Minibinder design against a DUF192 domain protein

The starting design was a three-helix, 63-residue minibinder set against a DUF192 domain-containing protein from unclassified Candidatus Hadarchaeia. All structures and binding changes here were computed from predicted interfaces, and none was measured.

Target sequence: MRLVNLTTGKLLASEVELADTFWRRFRGLMLRGKFQQGKALLFKFPKPGRRSVHMWFVRFSIDLVYLDSSFRVVELRAQLKPWRFYRPRATVSYLIELPAGTISRVRVEVGHEISLEGKR

Starting design: NIEEILIEFLDEIEEEFEDSGDPNEKDIEKFFELLEKVAETEEEKKAAEMLKKMFEFFFEEYR

Here is the predicted structure of the unmutated complex.
Amino acid sequence: MRLVNLTTGKLLASEVELADTFWRRFRGLMLRGKFQQGKALLFKFPKPGRRSVHMWFVRFSIDLVYLDSSFRVVELRAQLKPWRFYRPRATVSYLIELPAGTISRVRVEVGHEISLEGKR
Amino acid sequence: NIEEILIEFLDEIEEEFEDSGDPNEKDIEKFFELLEKVAETEEEKKAAEMLKKMFEFFFEEYR
């Protein structure tokens, strides 16, 4: 599976993991040794809501891309550090967690449309 | 070490609740009971306590 910015044509990630249950969302990136460029963790929430992120036991900084139900970027947070907390202002249906620096490198902006492509 | 214990506990939790939707109060009780059941050493009990506190915080946030 891949995440592509349809607005710009740029690739966000070539390896996408789904966090589509509460317990997978709870675990997140906790206690992973690394989170390489090209990887993403895609959170699918059962209901729209404000979805805070806690970086407990996460060993590296990450970028956050929040999406509405149409897979459109509604909020961004770059460089969220270990042991920090972020509370979005937007109501969201999805969250993409990416290696730190991805937002800047591929120039993700609010309003961009994202697509999840492929089966693997 | 405590990180390896946490990984094992998180894996067991995912297995036990693999097909579950959003947790209700009964699921939370089962989660706490599971942690008490699997935590035998003092190090394991400490890891279980940390997970319980983290879960309580996340659950309040995601209600």

Binder helix 1 laid L6, I7, L10 and I13 along a hydrophobic stretch formed by target W23, F26, M30, L31 and F57, while its acidic residues paired with target R27 and R59. Helix 2 touched target F22, W23 and R25. Helix 3 set M54, F55 and F58 around target F26 and ended near target R51 and S52. Each variant was built on, and compared with, the best design so far, called the working design.

1. E49G left predicted binding essentially unchanged. Neither the glutamate nor the glycine at this helix 3 position had a stable contact with the target, so the interface had little to lose. The working design kept E49.

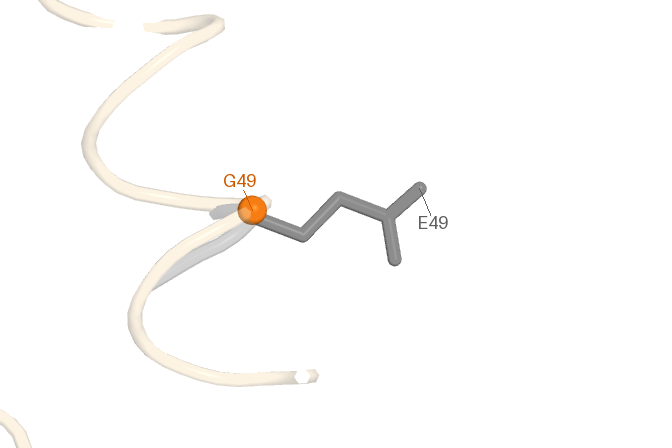
Binder edit E49G, with no target residue near enough to draw; close-ups show old side chains in gray, new ones in orange and target residues in blue. In every panel, a dashed line is a polar contact in that particular model; a bond that most other predictions lack is treated as absent in the text.

2. F55R underperformed in silico and was dropped. The phenylalanine in helix 3 had rested against target F22, W23 and F26, and with arginine the binder could not be placed reliably. A charged group was probably a poor fit among three aromatic rings.

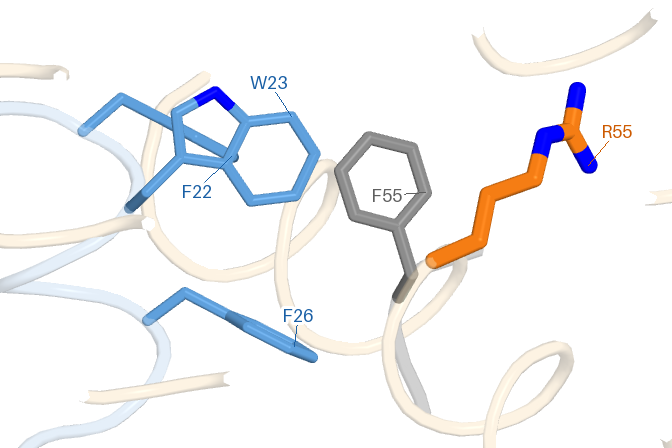
F55R overlaid on the earlier pose, with target F22, W23 and F26.

3. L10T, P23V and Y62F together reduced predicted binding and were not kept. Binder L10 had lain against target F26, R27 and M30, and P23 against target F22. Binder Y62 had contacted target R51 and hydrogen-bonded to the backbone of target S52. The variant had no dependable pose, and the loss could not be assigned to one edit.

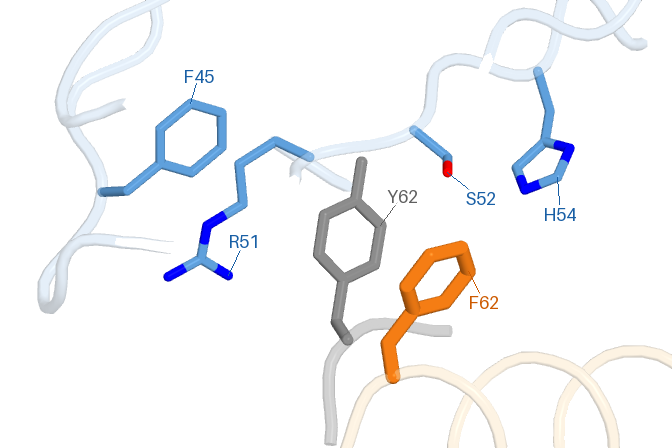
Y62F overlaid on the earlier pose, with target F45, R51, S52 and H54.

4. M54S improved predicted binding and entered the working design. The methionine in helix 3 had touched target F26, M30, W56 and F57, whereas the serine made no lasting contact. The binder shifted, bringing its P23 to target W23, its F31 to target F26 and its L51 to target M30. It gave up the salt bridge from its D22 to target R25 and the contact of its F57 with target W56. Removing bulk may have let the neighboring side chains settle more favorably.

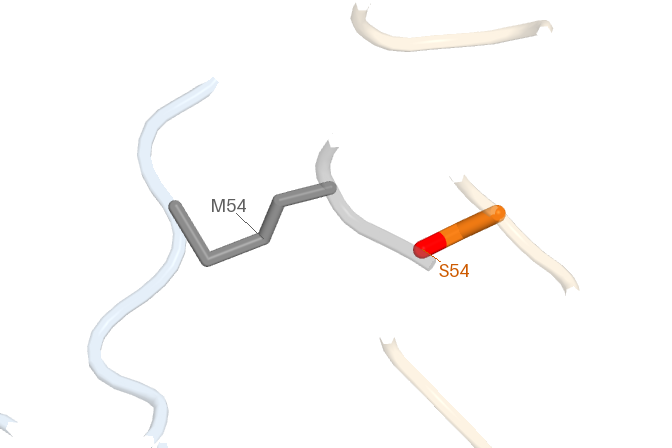
M54S with the old binder overlaid on the new pose and no target residue near enough to draw.

5. With F59K, predicted binding fell sharply, and the edit was discarded. In the working design, F59 of helix 3 leaned on target F22, but the lysine variant gave no trustworthy pose. Trading a ring for a flexible, charged chain likely removed needed hydrophobic cover there.

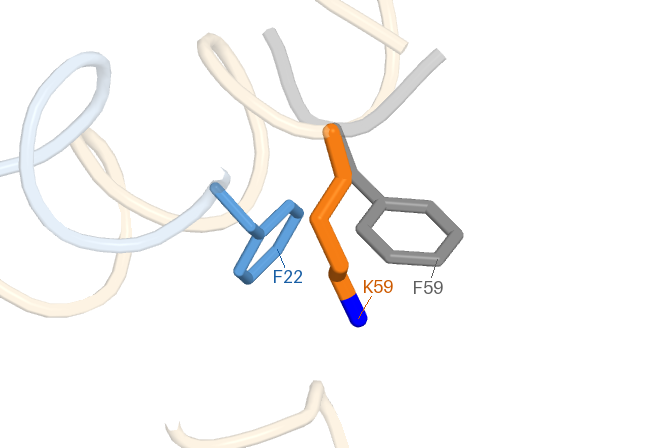
F59K beside target F22.

6. The combination of S20Y, M50Q and F58R underperformed by a wide margin in silico and was rejected. Binder S20, in a loop, had no regular partner, M50 had touched target W56, and F58 had nestled among target F26, S52, H54 and F85. The new complex could not be modelled with confidence. Putting a charge in place of the well-surrounded F58 was a plausible cause, though it was not tested alone.

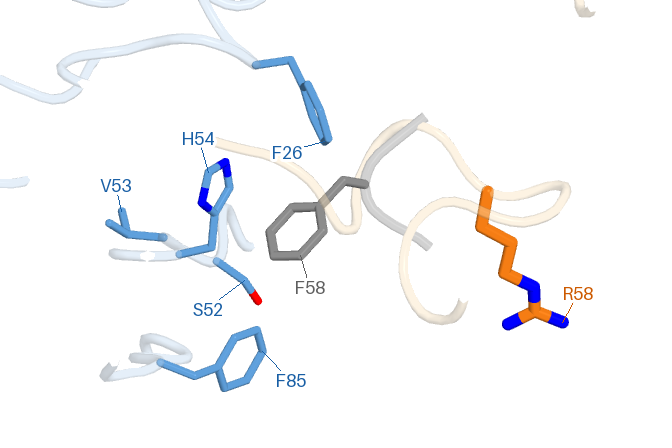
F58R overlaid on the earlier pose, with target F26, S52, V53, H54 and F85.

7. A48I reduced predicted binding, so the alanine stayed. Both side chains at this helix 3 position touched target F57. The variant gained contacts elsewhere, including a salt bridge from binder E18 to target R24, but binder F31 left target W23 and F26, and binder Y62 lost a backbone hydrogen bond to target R25. The larger side chain may have disturbed how the helices sat.

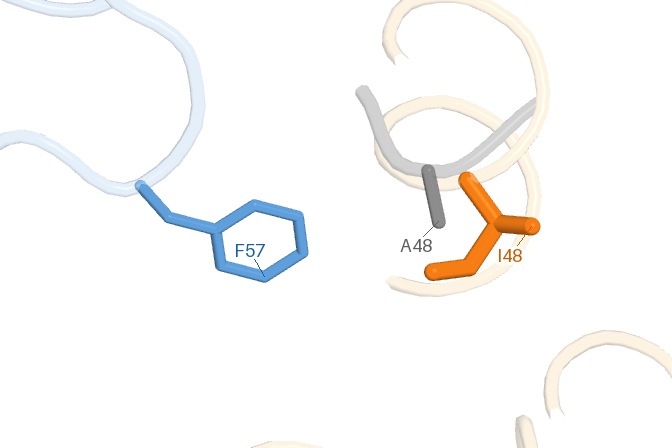
A48I beside target F57.

8. Predicted binding was greatly reduced by L51M, which was not retained. The leucine in helix 3 had fitted among target F26, M30, H54 and W56, and methionine yielded no reliable pose. Since both are hydrophobic, the site seemed to depend on leucine's compact, branched shape.

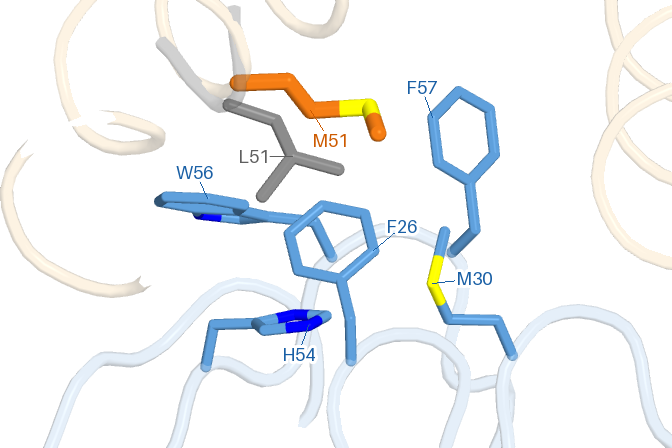
L51M with target F26, M30, H54, W56 and F57.

9. P23F with A48L underperformed in silico and was set aside. Binder P23, in helix 2, had touched target F22 and W23, while phenylalanine reached only F22. Leucine lost the contact that A48 had made with target F57. As with A48I, binder F31 came away from target W23 and F26, which suggested that bulk at position 48 was unwelcome, although P23F may have contributed.

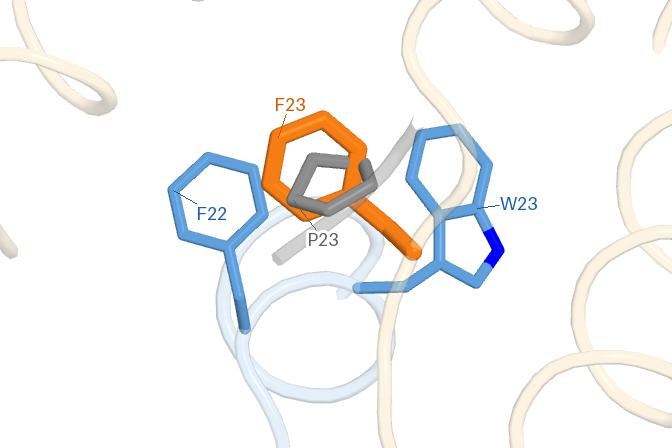
P23F with target F22 and W23.

10. G21A, A47Q and M50L jointly outperformed the working design in silico, and all three were carried forward. Binder A21 grazed target F22, where glycine had made no consistent contact. In helix 3, Q47 lay against target F57 and W83, in place of alanine's W56 and W83, and L50 kept methionine's contact with target W56. Binder I2 and E3 also reached target F57, and F9 reached target W23, while a few other contacts lapsed. Better coverage of these rings may have helped, but no single edit could be credited.

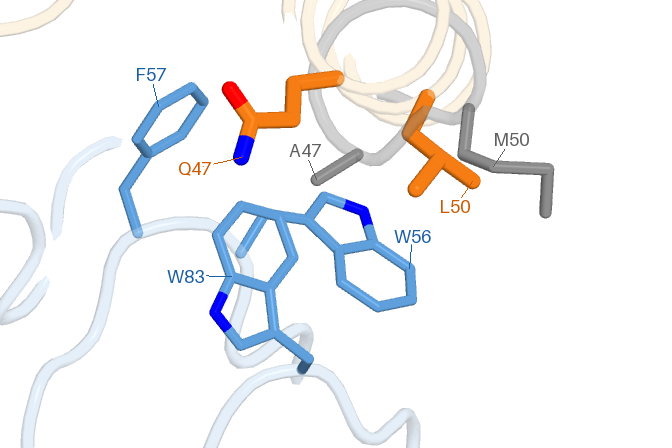
A47Q and M50L with target W56, F57 and W83.

11. I7M, L10T and Y62L brought a steep drop in predicted binding and were abandoned. Binder I7 had met target L31, L10 had met target W23 and R27, and Y62 had lain among target F22, R25, F45 and R51. No credible pose emerged. Both variants containing L10T had now lost their pose, hinting that threonine was too small or polar there, but both had also changed position 62.

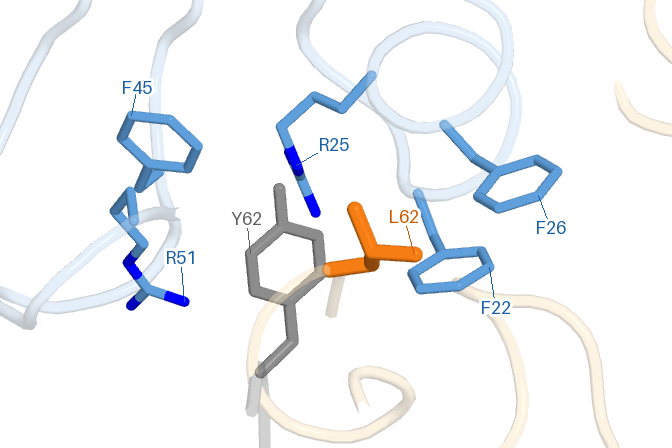
Y62L overlaid on the earlier pose, with target F22, R25, F26, F45 and R51.

12. Y62D on its own reduced predicted binding, and the working design kept its tyrosine. At the end of helix 3, the aspartate formed salt bridges with target R25 and R51 and touched target F22 and P46, but lacked tyrosine's contact with target F45. Binder L6 gained target M30 and L31, while binder F31 lost target F26. In this setting, the charge pairs apparently did not make up for the lost packing.

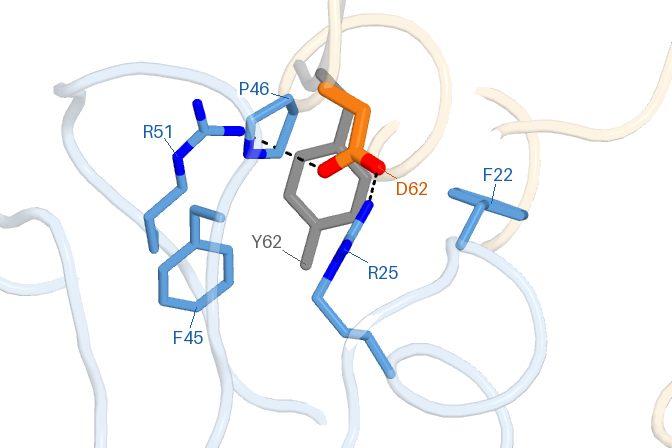
Y62D with target F22, R25, F45, P46 and R51.

13. P23A and F55V together improved predicted binding, and both were adopted. Binder A23 kept target F22 but let go of target W23. Binder V55 touched the same three target rings as phenylalanine had, F22, W23 and F26. Binder L6 gained target M30 and L31, while binder L51 lost target M30 and W56. Read alongside F55R, this suggested that position 55 needed a nonpolar side chain but not necessarily a ring. The contacts did not show which edit produced the gain.

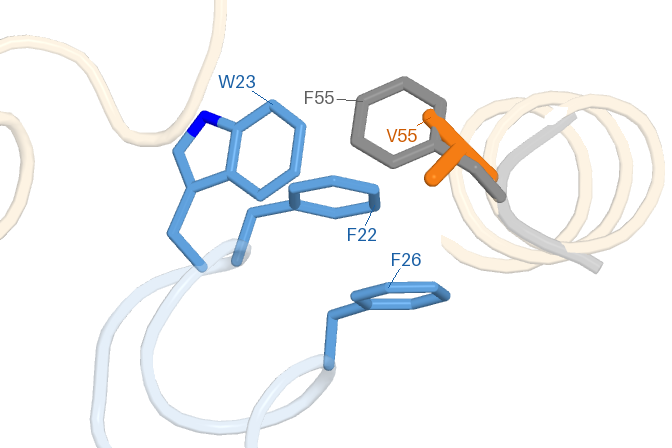
F55V with target F22, W23 and F26.

14. A variant carrying E3I, A23S and L50A underperformed badly in silico and was discarded. Binder E3 had formed a salt bridge with target R59 and touched target L31 and F57. Binder A23 had contacted target F22, and L50 had covered target W56 and W83. The pose became uncertain, perhaps because a charge pair and hydrophobic surface were removed at once.

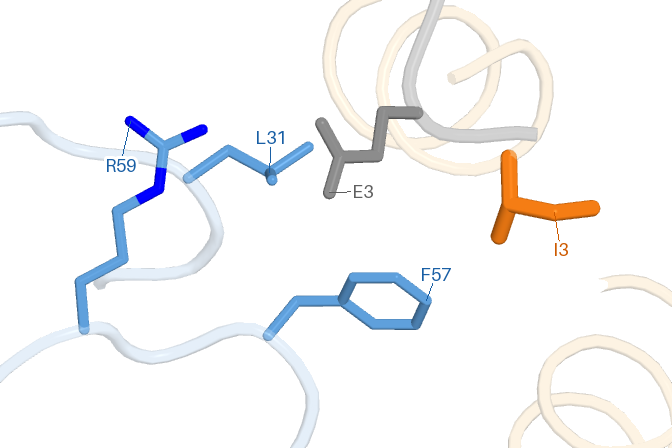
E3I overlaid on the earlier pose, with target L31, F57 and R59.

15. Predicted binding was much reduced with I2D, E3T and L6P, and none was kept. All three original helix 1 residues had touched target F57, with E3 also pairing with target R59 and L6 reaching target M30 and L31. The variant had no reliable placement. Proline tends to break helices, but the loss of I2 or E3 could also have mattered.

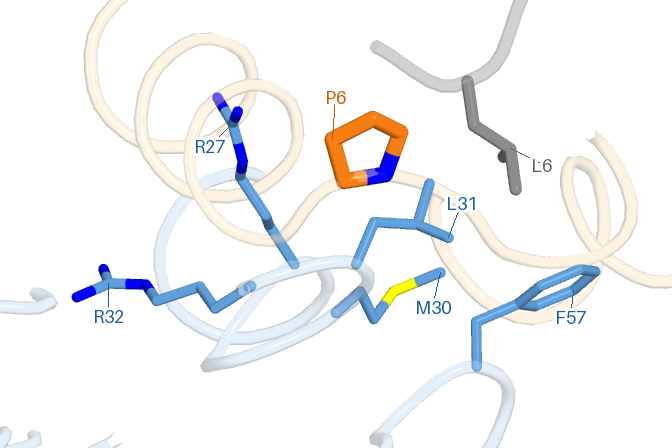
L6P overlaid on the earlier pose, with target R27, M30, L31, R32 and F57.

16. D27N outperformed the working design in silico and became part of it. The aspartate in helix 2 had only brushed target W23, whereas asparagine settled against it. Nearby, binder D19 gained contact with target T21 and a hydrogen bond to the backbone of target F22, and binder N24 met that ring. A few contacts from binder I2, L6 and D22 were lost. A neutral amide was probably easier to bury beside tryptophan than a carboxylate.

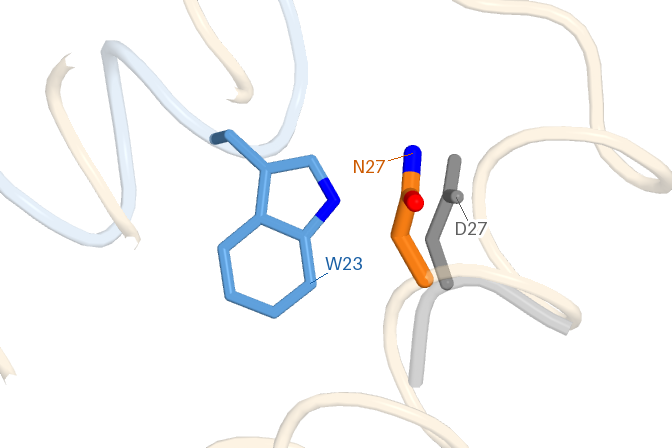
D27N beside target W23.

17. Y62D, applied to the updated working design, improved predicted binding and was kept. The aspartate again exchanged tyrosine's packing for salt bridges with target R25 and R51 and a contact with target P46, this time without touching target F22. Since variant 12, the binder had acquired P23A, F55V and D27N. Those edits may have changed how well the charge pairs were accommodated, though the contacts alone did not explain the reversal.

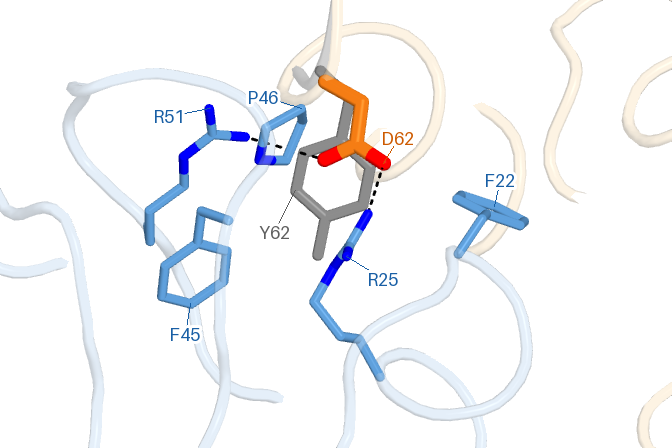
Y62D with target F22, R25, F45, P46 and R51.

Variant 17 was the best design overall, carrying G21A, P23A, D27N, A47Q, M50L, M54S, F55V and Y62D. Its interface was modelled with confidence, and its predicted binding was greatly improved over the start.

Final design: NIEEILIEFLDEIEEEFEDSADANEKNIEKFFELLEKVAETEEEKKQAELLKKSVEFFFEEDR

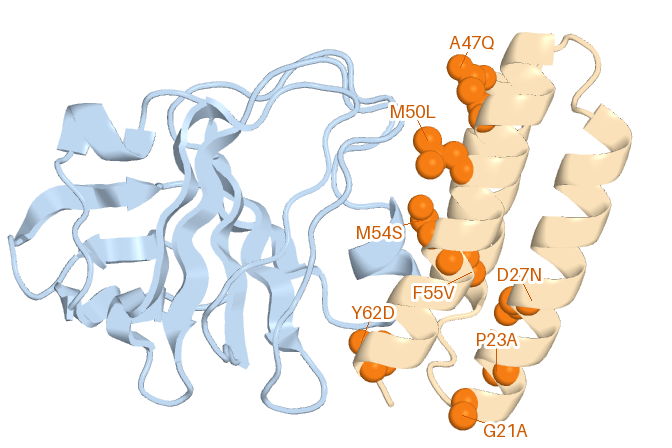
The final complex, with the target in pale blue, the binder in pale orange and side chains that differ from the start as orange spheres.

The predictions favored a closely fitted hydrophobic center. Binder L51, V55, F58 and F59 covered target F22, W23, F26 and their neighbors, with leucine preferred over methionine at 51. Binder L6, I7 and L10 covered target L31, F57 and W23, while Q47 and L50 lay on target W56, F57 and W83. Small side chains suited binder position 48 and position 54, where serine ended up hydrogen-bonded to target W56. A neutral amide suited position 27, beside target W23.

Around that center, the favored design met the target's arginines with acidic residues: binder E3 with R59, D11 and E14 with R27, E61 with R87, and D62 with R25 and R51. That last pairing helped only after other edits were in place. The predictions argued against positive charge at binder positions 55 and 59 and added bulk at 48. Less certainly, because the edits came in groups, they also disfavored arginine at 58, threonine at 10 and proline within helix 1.